Minibinder mutants against an Lrp/AsnC family transcriptional regulator

The target is an Lrp/AsnC family transcriptional regulator from Alphaproteobacteria.

Target sequence: MRRLRYENGPLDRTDEQLLLALSENGRASIADLARRVGLSSPSVSERLKRLEEAGIVTGYAARIDAAALGCRIGAWLRIRPIAGKLKETAAILEAAPEIVSCDRITGDDCFLAKAQVPDIADLEPLIDKINQVASTNTSIIQSTIVAPRLPSF

Starting binder sequence: MDVLEELKAAFPGSRIVKSKNGSNRLKLLEFDKDGKPFHVSVYFSPKNNLWLLGRDEEKKQVLDVQQVQNVKKEDVLKLAEDFIEKVIESR

Backbone model:
């Protein structure tokens, strides 16, 4: 393992503090970050540019509450394509705006998808479309215990 | 009287709500033994499938869900009443 993904070596403690601060507030100013880590603003700016260029910071986006937009019902779908229908199943999932994330998982060529819809009546048409090419198991989300977050590093 | 009109008559204060896909469902407000409110959605699909969902809107939490296939129209009210009682008793 002679080649690392990035040429600047491992993250130092300041880099880790900056990443944590950004994960908590992606709109933190350079000045605020500099105060937090005890560095000058130019030094922080240079570090952030390096982290972005290295692909460690992959982008910036707002966190948006789907329930506030009226999509109050979440569901997990485990999807098992019919033999020979894997690509067709993936295409249906990619095209469906109700699907907010989907991973292909190990095992019997399954997909694990998350849907967000306004009400329960919106789920049946989605399930029916998928069931043309796959079997499905649907679980309604009662509540979210852990929201997506940065893991320990 | 169609299923939704029968349900609306049976549940004072309920209302018919139109989903984005154009289908209608009944939304009603119930109270648990402590007087805390929860909403129940009743959707009877064109395929005669019945979806029942209880939700605490304050906590943004689904309390229970039930899906029953191939339901006769005359059974919908009883199934909805049974589901509501079950949610109340479980709280």

All structures and binding changes here are computed predictions, not measurements.

S41Q+W51N is predicted to boost binding over the starting design. Binder Ser41, on strand 3, has no stable target contact, whereas the longer Gln41 lies against target Asp119 and Ile120, hydrogen bonding to the former and to the backbone of the latter. On strand 4, Asn51 keeps the tryptophan's contact with target Ile120 but gives up Ile127 and a hydrogen bond to Glu124. The binder shifts, and its Arg25 leaves target Asp119. The glutamine's reach plausibly outweighs these losses, though neither mutation is tested alone. This mutant becomes the running best.

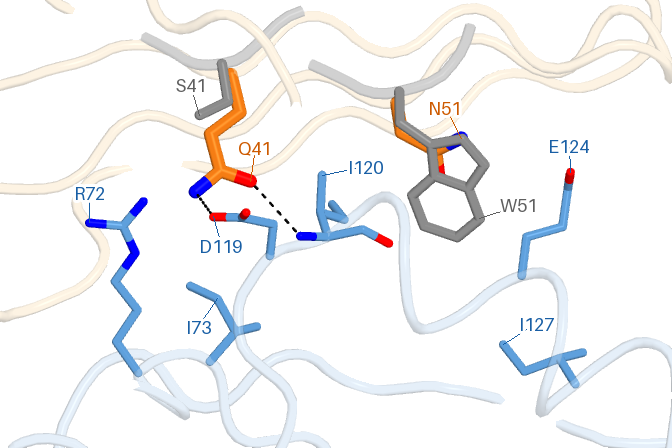
S41Q+W51N, with old side chains in gray, new ones in orange and target residues, including Asp119, Ile120, Glu124 and Ile127, in blue. Here and below, any dashes link polar atoms that lie close in one sampled model; some don't hold up in repeat predictions, and the text doesn't count them.

L53M+L63F is predicted to diminish binding sharply, and both mutations are dropped. In the running best, binder Leu53 on strand 4 nestles against target Ile73 and Ile120, and the backbone of Leu63 on strand 5 hydrogen bonds to target Gln142. The mutant cannot be placed reliably on the target, so its contacts are unknown. Either replacement might disturb a close fit.

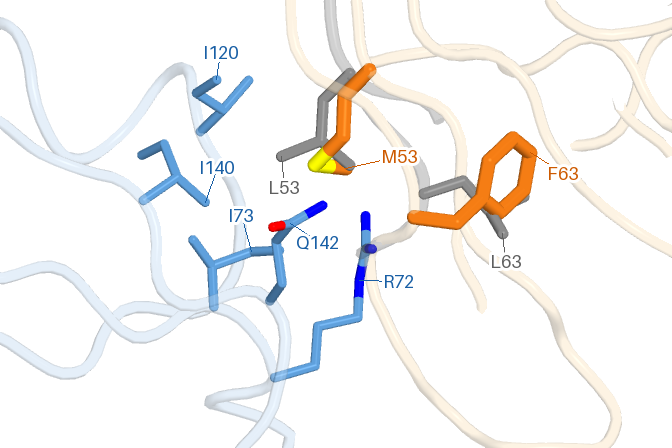
L53M+L63F with target Ile73, Ile120, Ile140 and Gln142.

With L53F+Q61V, predicted binding also falls far below the running best. The mutations replace the same leucine and binder Gln61, which rests on target Ser143 from strand 5. No dependable binding arrangement emerges. Methionine and phenylalanine are both hydrophobic, so the two target isoleucines may need leucine's particular shape, although each replacement comes with a second mutation.

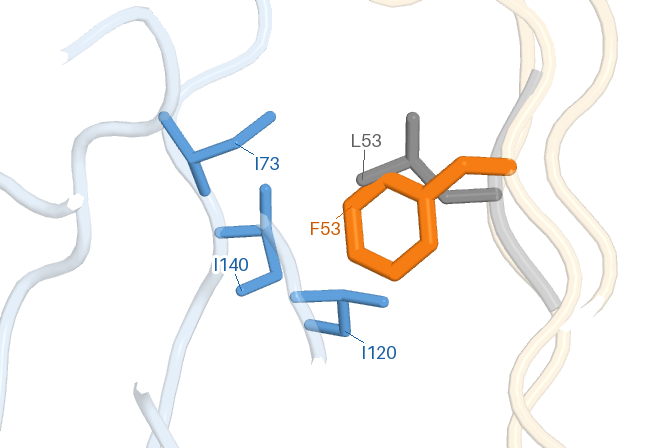
L53F beside target Ile73, Ile120 and Ile140.

S19E+Q61D is predicted to diminish binding greatly. Binder Ser19, on strand 1, hydrogen bonds to target Arg72 and Asp119 in the running best, and Gln61 touches target Ser143. The mutant's position is uncertain, but a glutamate near Asp119 could be repelled, and the pair adds negative charge against a largely acidic site.

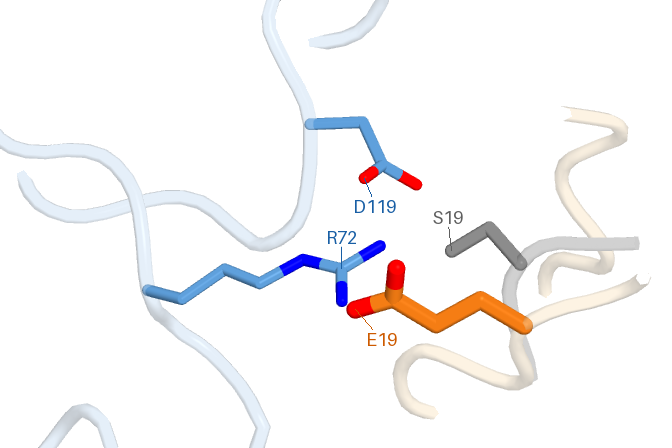
S19E near target Arg72 and Asp119, with the mutant overlaid on the earlier design's pose.

For S19R+H39E, the prediction is likewise a steep loss of binding. Besides Ser19, it replaces binder His39, which only grazes target Arg72 from strand 3. Again there is no trustworthy complex to inspect. Both charges at position 19 appear in weaker mutants, suggesting that a small neutral hydroxyl suits a spot next to both an arginine and an aspartate. Ser19 stays.

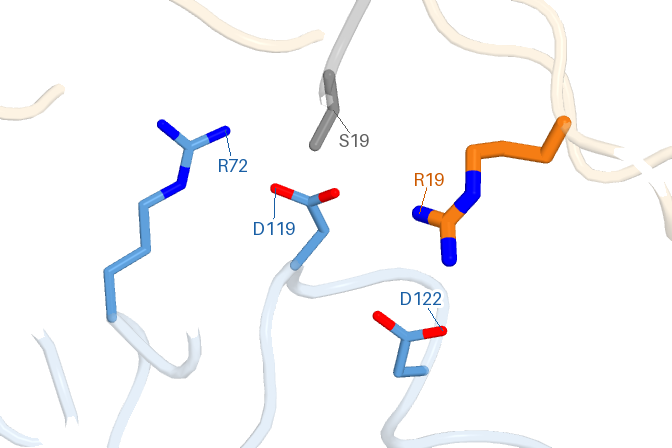
S19R overlaid on the earlier design's pose, near target Arg72, Asp119 and Asp122.

G22R+Q67V is predicted to diminish binding substantially and is set aside. Binder Gly22, on strand 2, brushes target Pro118, Asp119 and Asp122, while Gln67 on strand 5 just reaches target Ile120. These faint contacts do not explain the loss, and the mutant has no reliable placement. Arginine may not fit the space or backbone shape that glycine allows.

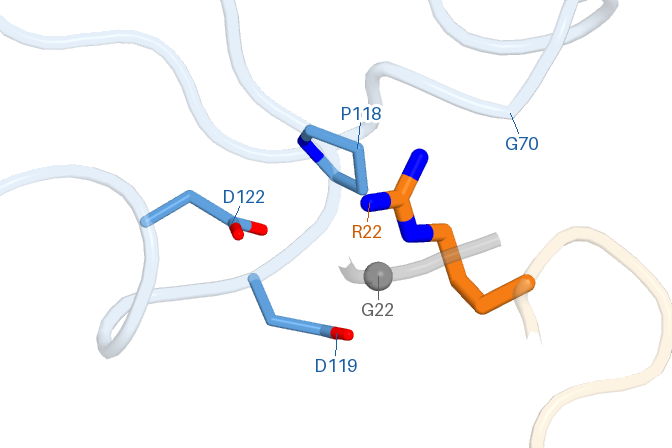
G22R near target Pro118, Asp119 and Asp122, with the mutant superimposed on the earlier design's pose.

A large drop in binding is predicted for K47V+Q61N. The binder's loop residue Lys47 forms a salt bridge with target Asp128, which valine cannot replace, and Val47 only skims target Glu124. Asn61 still touches target Ser143 as glutamine does. Elsewhere, binder Tyr43 gains a hydrogen bond to Glu124, but binder Ser19 and Ser23 lose theirs to target Arg72 and Asp122, respectively. The missing salt bridge is a likely contributor, and the running best is unchanged.

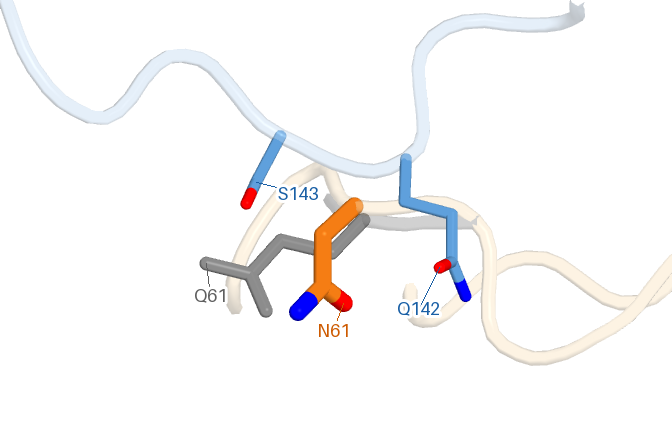
Q61N beside target Gln142 and Ser143.

R25F+Q67F is predicted to boost binding. Binder Arg25 on strand 2 has no lasting target contact in the running best, while Phe25 lies against target Asp119 and Ala121. Phe67 turns the glutamine's marginal contact into packing against target Ile120 and Ile140, a natural match for a nonpolar ring. The binder also shifts: its Ser19 trades target Arg72 and Asp119 for Asp122, and its Lys20 meets target Pro118 and makes a backbone hydrogen bond to Asp122. Either ring, or the shift, could account for the gain. Both mutations enter the running best.

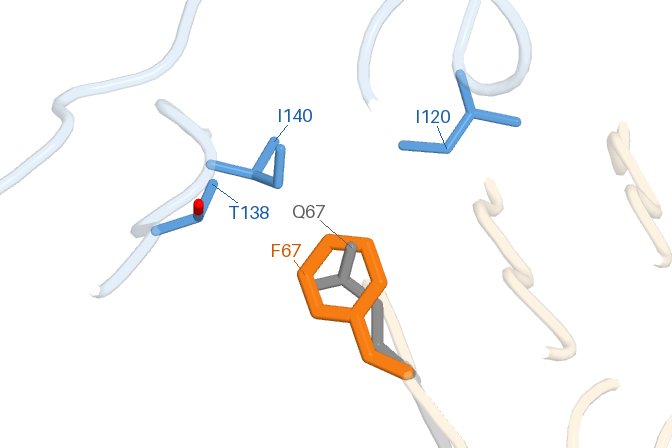
Q67F with target Ile120, Thr138 and Ile140.

Q41L+F67W is predicted to diminish binding severely and is not kept. Leucine's side chain cannot make the hydrogen bonds that binder Gln41 offers target Asp119 and the Ile120 backbone. Tryptophan may be too bulky where binder Phe67 meets target Ile120 and Ile140. With no credible arrangement for the mutant, both explanations remain tentative.

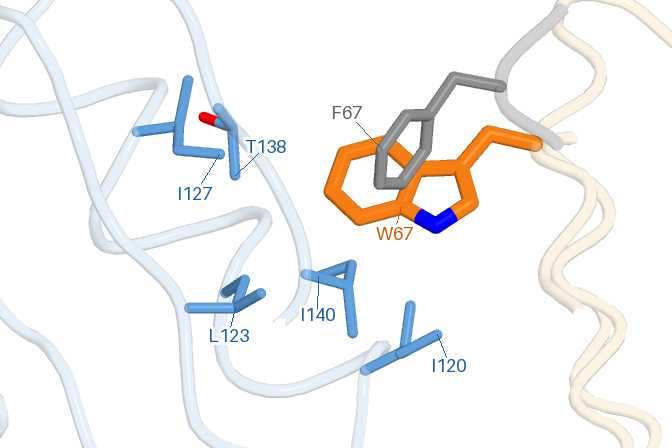
F67W among target Ile120, Leu123, Ile127 and Ile140.

Predicted binding is also much weaker with N21K+Q41E. The binder's loop residue Asn21 touches target Pro125 and hydrogen bonds through its backbone to Asp122; Lys21 instead forms a salt bridge with target Glu98. Binder Glu41 keeps the Ile120 contacts and pairs with target Arg72, but its charge now sits close to Asp119, where glutamine makes a hydrogen bond. The new salt bridges apparently fail to offset that repulsion and the lost loop contacts. Both mutations are discarded.

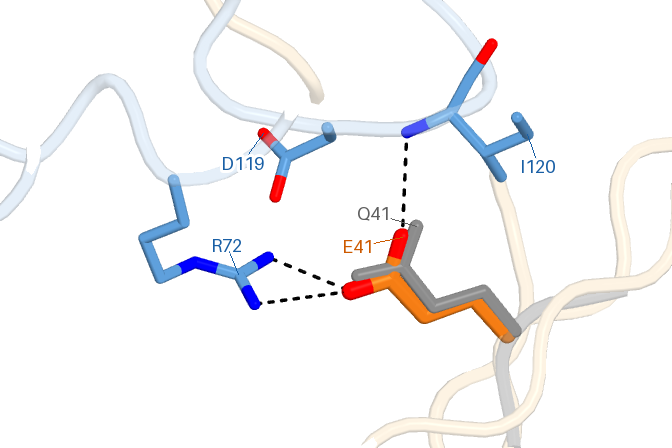
Q41E with target Arg72, Asp119 and Ile120.

K20R+N21S is predicted to boost binding and becomes the running best. Binder Arg20 does what the lysine does, resting on target Pro118 and hydrogen bonding through its backbone to Asp122. Ser21 gives up target Pro125 but keeps its backbone bond to Asp122, and now also presses against that aspartate and bonds to it through the hydroxyl. A short donor probably suits this close approach, though the two mutations are not separated.

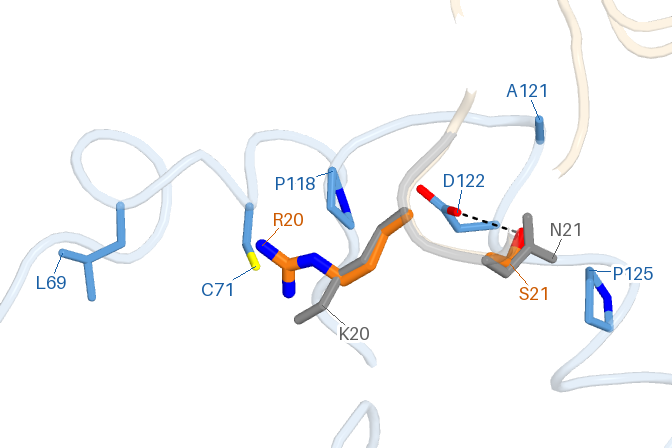
K20R+N21S near target Pro118, Ala121, Asp122 and Pro125.

Y43A+Q61E is predicted to diminish binding considerably, so it is dropped. Binder Tyr43 on strand 3 spans target Ala121 and Glu124, while alanine reaches only Ala121. Glu61 sits more fully on target Ser143 than the glutamine does. Binder Ser19 and Arg20 lose their bonds to target Asp122, and Ser21 and Leu26 settle against target Asp119. The ring may help hold this region in place. Position 61 is harder to judge, since all its replacements accompany other potentially harmful mutations.

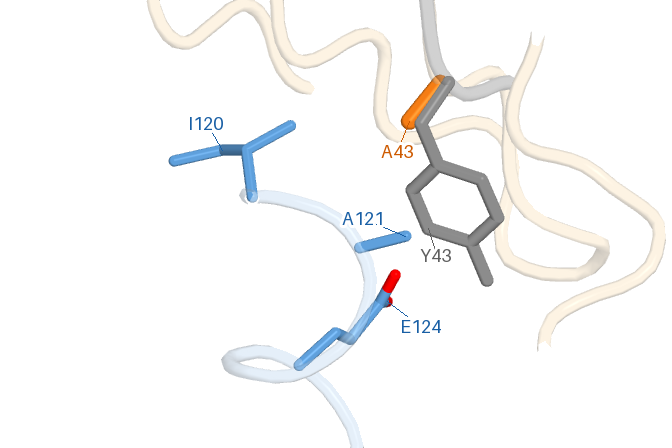
Y43A with target Ile120, Ala121 and Glu124.

K27G+Y43E brings another large predicted loss and is rejected. Removing binder Lys27 should relieve repulsion from target Arg72, but glycine could destabilize strand 2. Glutamate at binder position 43 removes the ring and would put a negative charge near target Glu124. The mutant's placement is unresolved, though the outcome is consistent with the tyrosine mattering.

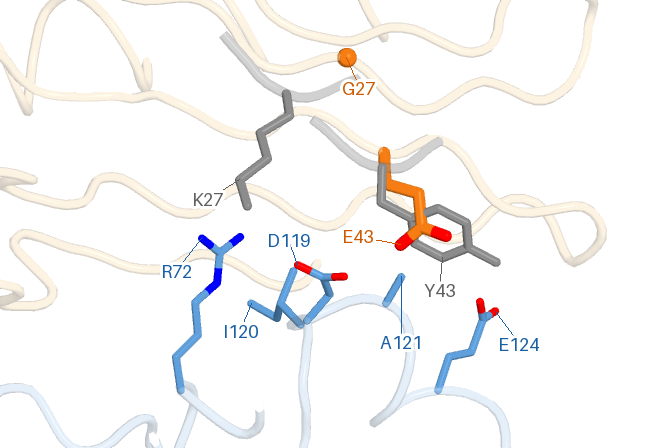
K27G+Y43E with target Arg72, Asp119, Ala121 and Glu124.

F25S+K60R is predicted to diminish binding markedly. On strand 5, binder Arg60 preserves the lysine's salt bridge with target Asp65, but Ser25 holds none of the phenylalanine's contacts with target Asp119 and Ala121. The binder shifts, and its Ser19 and Arg20 let go of target Asp122. Losing the ring is the likelier cause, and the running best stands.

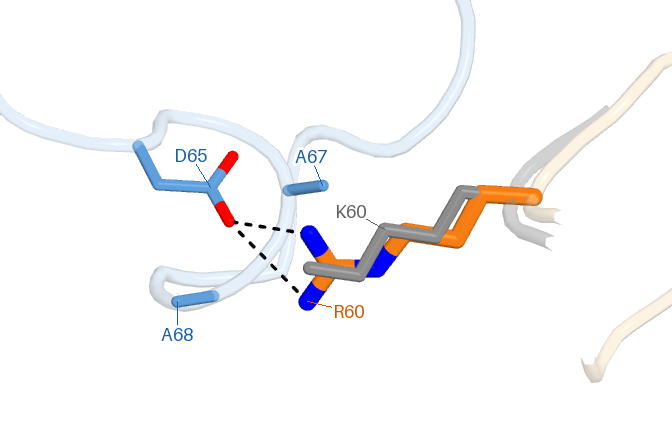
K60R near target Asp65, Ala67 and Ala68.

K47R+V65Y is predicted to leave binding about the same. Binder Arg47 retains the salt bridge with target Asp128 and also leans against it. On strand 5, Tyr65 extends the valine's contact with target Ile140 to include Ile120, but binder Phe67 loses both isoleucines. The rings seem to compete for one patch, and neither mutation is carried forward.

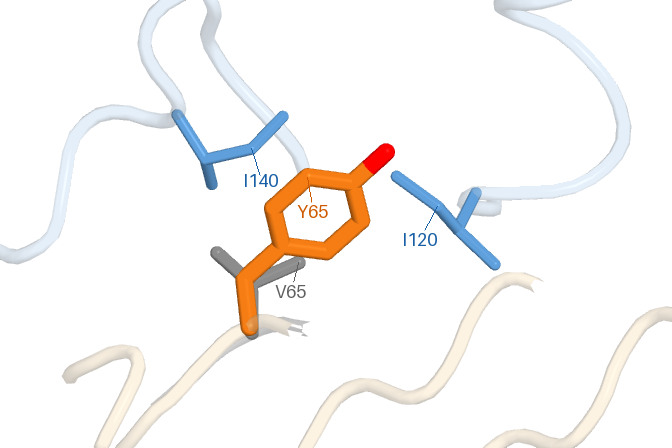
V65Y with target Ile120 and Ile140.

The best design overall carries K20R+N21S+R25F+Q41Q's surrounding changes in full as K20R+N21S+R25F+S41Q+W51N+Q67F. It has a confidently modelled interface and is predicted to bind far better than the starting design.

Final binder sequence: MDVLEELKAAFPGSRIVKSRSGSNFLKLLEFDKDGKPFHVQVYFSPKNNLNLLGRDEEKKQVLDVQFVQNVKKEDVLKLAEDFIEKVIESR

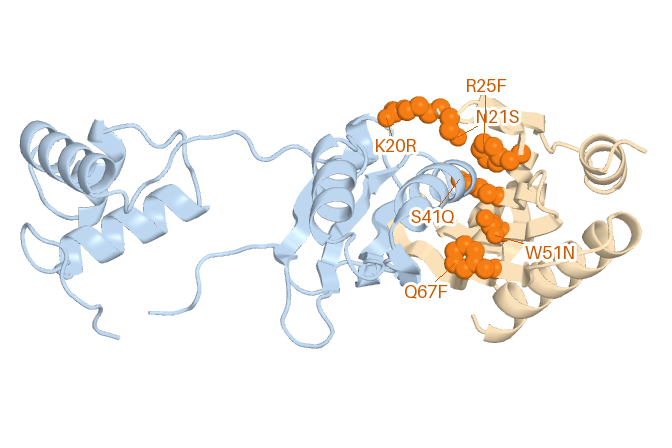
The final complex, with the target in pale blue, the binder in pale orange and side chains that differ from the start as orange spheres.

The predictions favor a binder that covers the target's hydrophobic patch of Ile73, Ile120 and Ile140, using leucine at 53, valine at 65 and phenylalanine at 67. Beside this patch, the backbones of binder Val62 and Leu63 hydrogen bond to target Gln142. Aromatic rings at binder positions 25 and 43 cover target Ala121 and its acidic neighbors.

The target's acidic residues call mostly for neutral hydrogen bond donors: binder Gln41 for Asp119, Ser19 and Ser21 for Asp122, and Ser45 and Asn49 for Glu124. Lysine or arginine at binder positions 47 and 60 supplies salt bridges to target Asp128 and Asp65.

Since all mutations come in pairs, the cautions for single positions are inferences. The predictions argue against charges at binder position 19, an acid or a purely nonpolar side chain at 41, replacing Gly22 or Leu53, and removing the rings at 25 and 43 or the positive charge at 47. Extra bulk over target Ile120 and Ile140 brings no predicted benefit once a phenylalanine covers them.